Tuning a small helical binder against a bacterial PIN domain

A methionine at the very start of the target's chain offers a flexible, oily side chain at one end of a site otherwise rich in charge. The target is a bacterial PIN domain-containing protein, and the binder is a 65-residue miniprotein that meets it with two helices.

Target sequence: MTRYVVDAGVVLRLAAEGVVVGGDDELLAPTLVRSQTLSLLHEAVQRGDLTAGEGRERLTAVNAVLQRTRLLGDAVLRRTAWDLATRLGWASTYDAEYLALTRLQGDAFVTLDPELARRAADEVTTAPYEALG

Starting binder: MTKKEKIAKTYLATTNKLWDAKDKTLKKLSKQGILSDKIDEKVSLGFYKADKAVRKIFKAIEKAQ

The two are predicted to dock like this:
């Protein structure tokens, strides 16, 4: 029974690869992830990485992953993210929301961004993408 | 279904009900015009504690099998 906090890049990769997370493992993310995945997918279509048809299929798969993901956006998460971003000197709170959620409710944070993974490891437990499959 | 699969299904159903109850509570307080960040924090922390207790219970059940 492991709770993985996943960012938008991980959600997109799970959707692209059709990965089904283990039976009693859970995916968590801030509600922000919904907007981030939509935008990143649309950008990929616009630059030609996917056709319009492939983009529509991938959007269905992304929505299926998000249906299996517990999304949180309560005031505890917001305050914790604000405090964390302030302490780390981050101008944006977006990455801090993922770390805050990991501290509050998660077991490990998963990201495909190696720089974020490195910085996050000082604050929370991280896991590689391969742990999800 | 194996015993492990039945335990996992019951665990997931239980924790999902807690999160649904939290969401409904916050929505109801908001519709009544009394939800603040302070009240949200109190409600949310209470549900976080309940969920941690559920996880501990189900981890113990899993070990007992």
């Amino acid at each position: 029974m492991t709770r993985y906090v996943v960012d938008a890049g991980v959600v997109l990769r799970l959707a692209a690869e059709g990965v089904v997370v283990g039976g009693d493992d859970e995916l968590l993310a801030p509600t922000l992830v919904r907007s981030q995945t939509l935008s990143l997918l649309h950008e990929a279509v616009q630059r030609g990485d996917l056709t319009a048809g492939e983009g529509r299929e991938r959007l269905t798969a992304v929505n299926a992953v998000l249906q299996r993901t517990r999304l949180l956006g309560d005031a505890v998460l917001r305050r914790t993210a604000w405090d964390l971003a302030t302490r780390l000197g981050w101008a944006s709170t977006y990455d801090a929301e993922y770390l805050a959620l990991t501290r509050l409710q998660g077991d490990a944070f998963v990201t495909l961004d190696p720089e974020l993974a490195r910085r996050a490891a000082d604050e929370v437990t991280t896991a590689p993408y391969e742990a999800l499959g | 279904m194996t015993k492990k699969e039945k335990i996992a299904k019951t665990y997931l159903a239980t924790t999902n009900k807690l999160w649904d109850a939290k969401d409904k509570t916050l929505k109801k307080l908001s519709k009544q015009g009394i939800l603040s960040d302070k009240i949200d924090e109190k409600v949310s922390l209470g549900f976080y504690k309940a969920d941690k207790a559920v996880r501990k219970i189900f981890k113990a059940i899993e070990k007992a099998q």

All structures and binding outcomes here are computed, not measured. Each round mutates the parent sequence, meaning the best binder so far.

Does the E62Y variant outperform the starting binder?

Result: Yes, it is predicted to outperform it. E62, on the binder's second helix, rests against target M1 but puts a negative charge beside target D24. Tyrosine keeps the M1 contact and hydrogen-bonds to D24, so the gain probably comes from trading repulsion for a polar partnership. E62Y is carried forward.

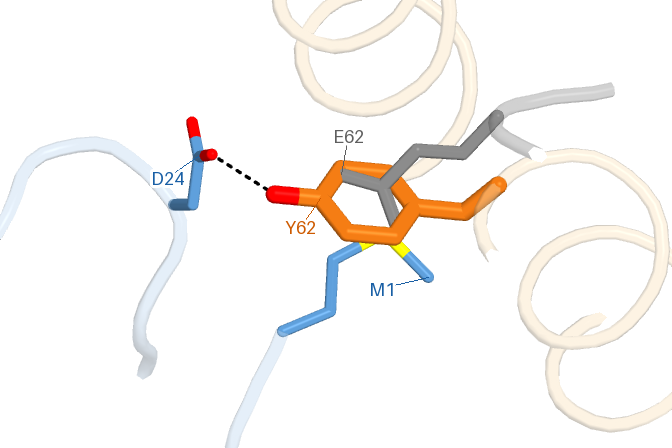
E62Y beside target M1 and D24, with the old side chain gray, the new one orange and target residues blue. In every panel, a dashed line is a polar contact in that particular model; the text follows the consensus of the predictions, so the two can differ.

Does R55K with Y62A give the target a stronger partner than the parent sequence?

Result: No, a far weaker one is predicted. In the parent, binder R55 forms salt bridges with target E26 and D107, while Y62 engages target M1 and D24. Alanine has neither ring nor hydroxyl, and lysine offers fewer hydrogen bonds than arginine. The variant cannot be placed reliably on the target, so these explanations remain tentative.

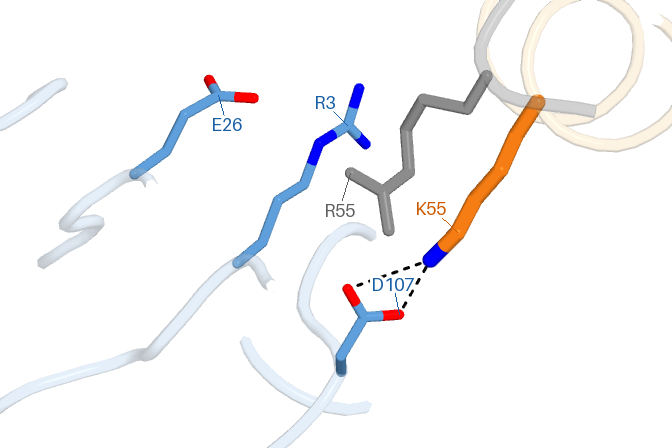
R55K with target R3, E26 and D107.

Is T15S with F58L harmful or helpful to the complex?

Result: Very harmful, by prediction. On the first helix, serine keeps threonine's hydrogen bond to target R3. On the second, F58 only grazes target M1, and leucine makes no lasting contact. These small changes hardly explain the drop, though binder Y11 also loses target E26 and Y62 loses its bond to target D24.

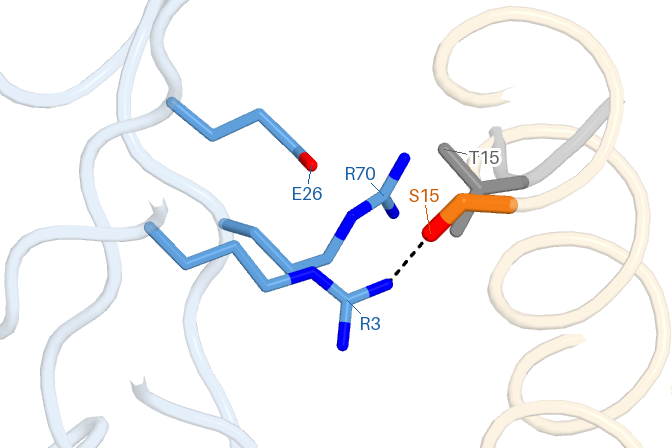
T15S with target R3, E26 and R70.

Is L12W with N16Q bad news for binding?

Result: Yes, it is predicted to be very bad news. Both first-helix positions keep their partners: tryptophan lies against target E26, and glutamine hydrogen-bonds to target R70. However, binder T15 loses its bond to target R3, and K22 and D40 no longer pack against target D74. The larger side chains may shift the binder's seating.

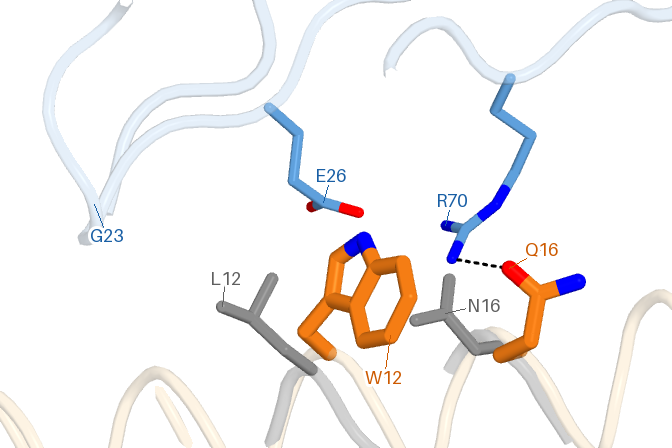
L12W and N16Q with target G23, E26 and R70.

Would R55K alone bind the target less well than the parent sequence?

Result: Yes, less well in the model. Lysine keeps the salt bridge to target D107 and reaches the backbone of target G106, but gives up the bridge to E26 and the packing on R3. Binder Y11 also leaves target E26. Positive charge alone seems insufficient here, and arginine's broad, flat tip may fit better.

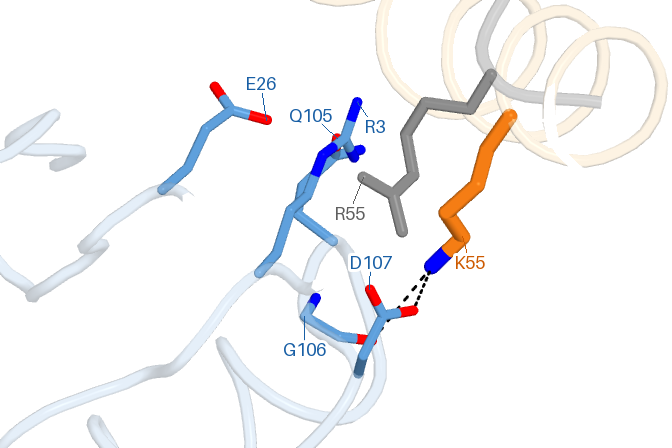
R55K with target R3, E26, Q105, G106 and D107.

Would W19D with K22L bind more weakly than the parent sequence, or more strongly?

Result: Far more weakly, the prediction says, and no dependable bound arrangement emerges. On the binder's first helix, W19 covers target R70, L72 and Q105, and K22 pairs with target D74. The mutations remove a large ring and a complementary charge, and either loss could be responsible.

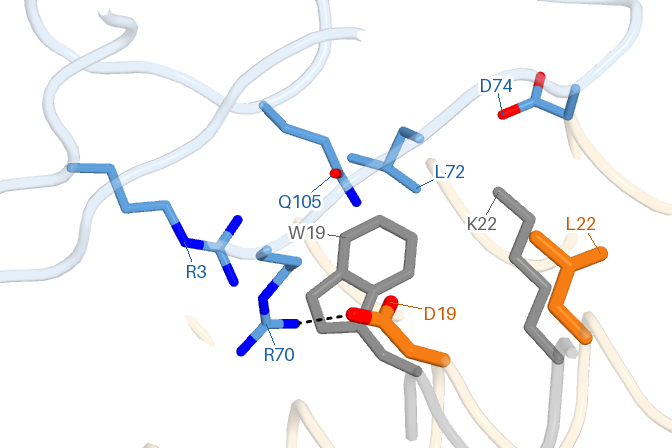
W19D and K22L with target R3, R70, L72, D74 and Q105.

Does Y11Q with E41R outperform the parent sequence?

Result: No, it is expected to underperform. Binder Y11 touches target M1 and hydrogen-bonds to R3 and E26, whereas glutamine keeps only M1. On the second helix, arginine still lies against target A75 and V76, but replaces the salt bridge to R79 with a meeting of like charges. Both changes plausibly cost something.

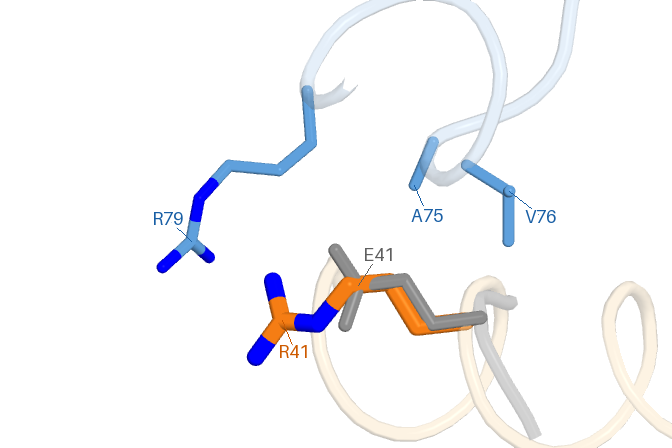
E41R with target A75, V76 and R79.

Does R55Y with K59R give the target a stronger partner?

Result: Yes, a stronger one is predicted. Tyrosine at binder position 55 removes a positive charge beside target R3, packs against M1, R3 and D107, and hydrogen-bonds to D107 and the M1 backbone. One turn along, arginine keeps lysine's salt bridge to target D107 and also bonds to the M1 backbone. Together these changes apparently outweigh the lost bridge to target E26, and both join the parent sequence.

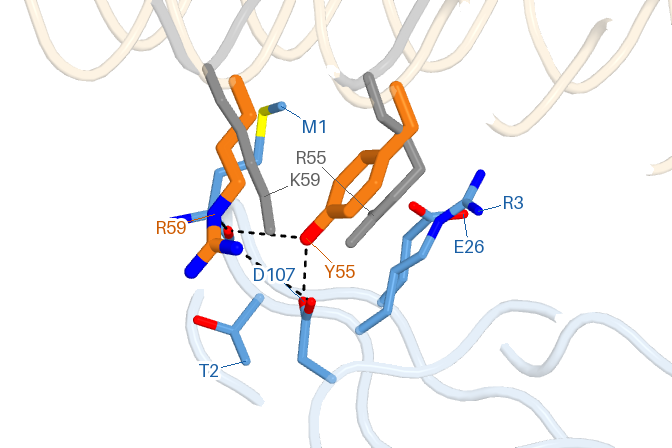
R55Y and K59R with target M1, T2, R3, E26 and D107.

Is L12F with E41Y harmful or helpful to the complex?

Result: Helpful, as modelled. Binder L12 now only brushes target E26 and R70, while phenylalanine settles against D24 and E26. Tyrosine at binder position 41 exchanges the salt bridge to target R79 for packing across A75, V76 and R79. Flat rings can cover the carbon stems of charged residues, which may explain the gain. Both mutations are kept, with their separate contributions unknown.

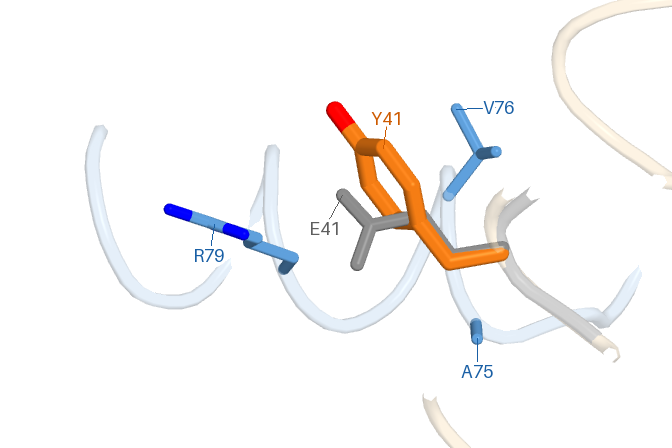
E41Y with target A75, V76 and R79.

Is N16D bad news for binding?

Result: No, it is predicted to be neither good nor bad. The binder's hydrogen bond to target R70 becomes a salt bridge. The stronger attraction may be offset by the cost of drawing a charge out of water. The parent keeps N16.

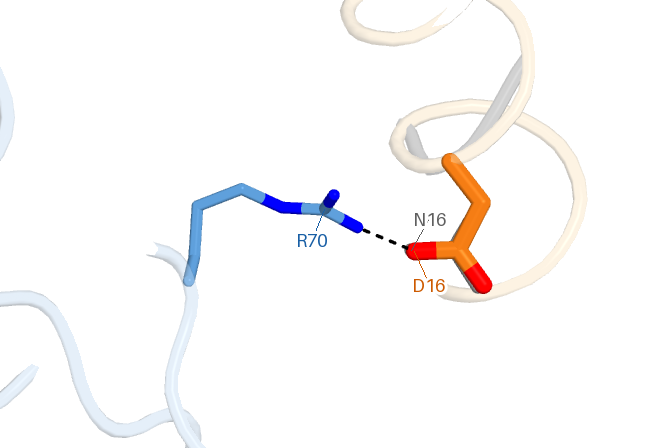
N16D with target R70.

Would K22R with R59K bind less well than the parent sequence?

Result: No, about as well in the model. Binder position 22 keeps its salt bridge to target D74 but loses the packing there. Position 59 keeps its bridge to target D107 but loses the bond to the M1 backbone. Either basic residue seems acceptable at these positions, and the parent is unchanged.

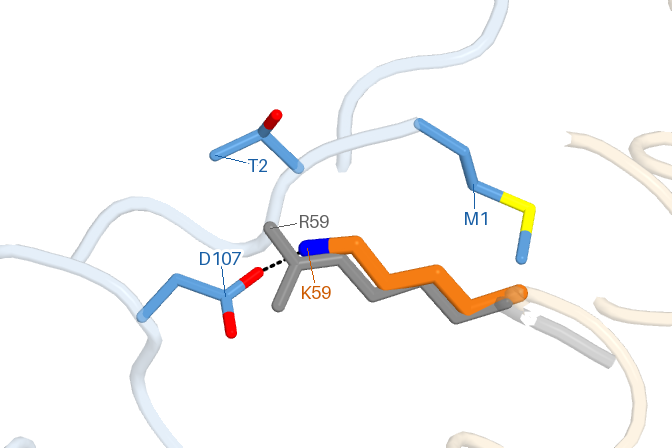
R59K with target M1, T2 and D107.

Would K38E bind more weakly or more strongly?

Result: Probably neither, as the predictions are roughly equal. K38, on the binder's second helix, has no stable partner on the target. Glutamate forms a salt bridge with target R79, as does neighboring binder D37, but such pairs may be worth little if they remain exposed to water. K38E is not adopted.

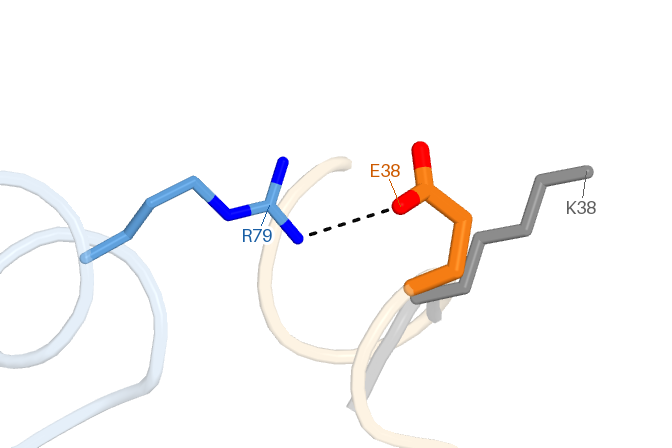
K38E with target R79.

Does T15S with K38E outperform the parent sequence?

Result: No, it is predicted to underperform. Binder E38 again pairs with target R79. T15 only skims target R3, E26 and R70, and serine has no persistent contact. Since K38E alone is neutral, T15S is the likely cause. Threonine's methyl group may help position nearby binder Y11, which loses target E26 in both serine variants.

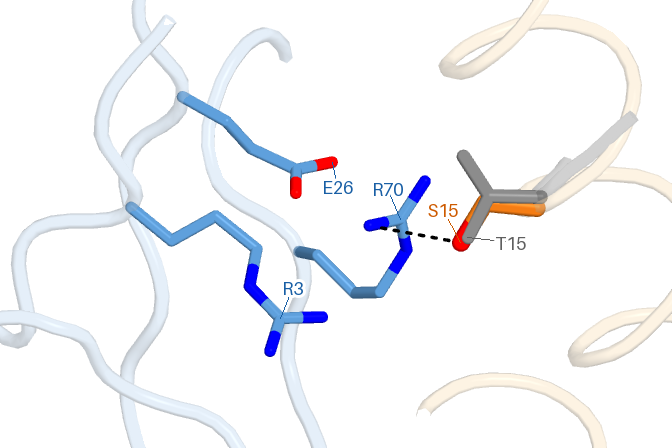
T15S with target R3, E26 and R70.

Does I34V with K38E give the target a stronger partner?

Result: No, an equivalent one is expected. Position 34 lies in the loop between the binder's helices, where neither isoleucine nor valine holds on to the target. Binder E38 repeats its bridge to target R79. The shorter loop side chain appears tolerated, but neither mutation is kept.

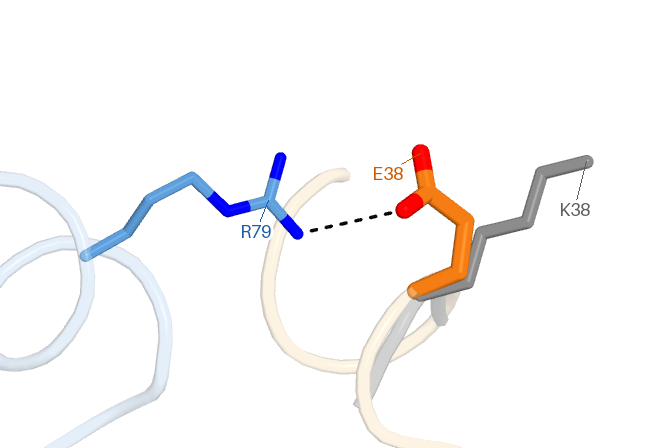
K38E with target R79.

Is W19E with S44V harmful or helpful to the complex?

Result: Harmful, by prediction. Glutamate gains a salt bridge to target R70 but gives up tryptophan's packing on R70 and L72. Binder N16 loses its bond to R70, and K22 loses target D74. On the second helix, valine touches target D74 and V76 just as serine does. The missing ring is the likelier cause, though it is not tested alone.

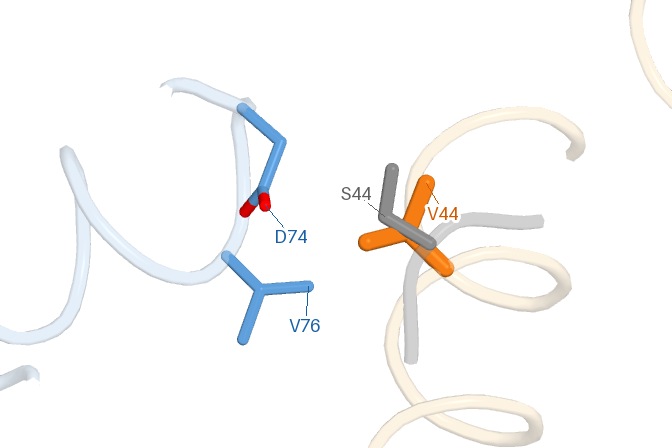
S44V with target D74 and V76.

Is K22I with K52A bad news for binding?

Result: Yes, very bad news in the model. Isoleucine cannot form lysine's salt bridge to target D74 and makes no lasting contact. Binder K52 only grazes target R103, L104 and Q105, and alanine grazes just Q105. Binder D37 also loses its bridge to target R78. The missing charge at position 22 is the more plausible cause, consistent with the earlier K22L and K22R variants.

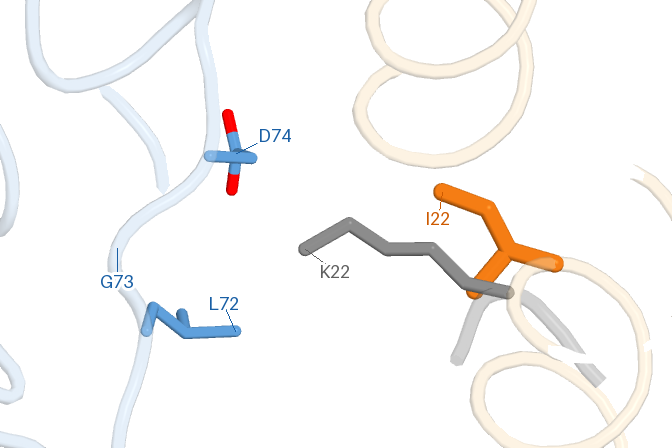
K22I with target L72, G73 and D74.

The best design overall carries L12F, E41Y, R55Y, K59R and E62Y. It is predicted to bind far better than the starting binder, through a confidently modelled interface.

Final binder: MTKKEKIAKTYFATTNKLWDAKDKTLKKLSKQGILSDKIDYKVSLGFYKADKAVYKIFRAIYKAQ

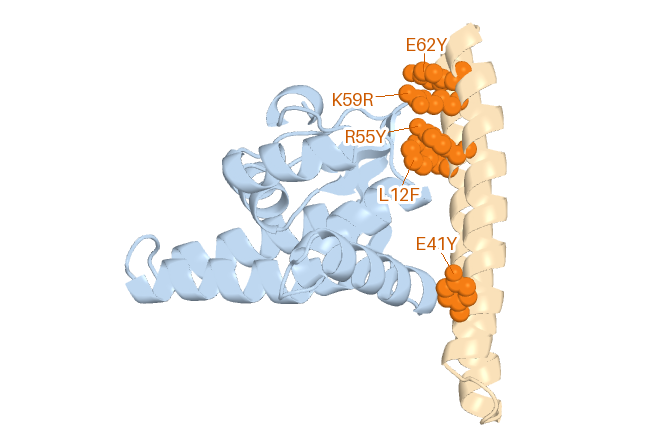
The final complex, with the target pale blue, the binder pale orange and side chains that differ from the start as orange spheres.

What does this target want from a binder? Around target M1, R3, D24, E26 and D107, the predictions favor aromatic rings: tyrosines at binder positions 11, 55 and 62, whose hydroxyls also form hydrogen bonds, and phenylalanine at 12. Further along, they favor W19 over target R70 and L72, and Y41 across target A75, V76 and R79. Most of this evidence comes from paired mutations, with E62Y the one gain shown in isolation.

The modelled interface also suits lysine or arginine at binder positions 22 and 59, facing target D74 and D107, and threonine at 15. Binder Y48, D37, D40 and D51 make contacts too, but are never varied. The predictions argue against like charges near target D24, R3 or R79, against oily residues at binder position 22, and against trading W19 for an acid. Extra salt bridges to target R70 or R79 bring no predicted gain by themselves.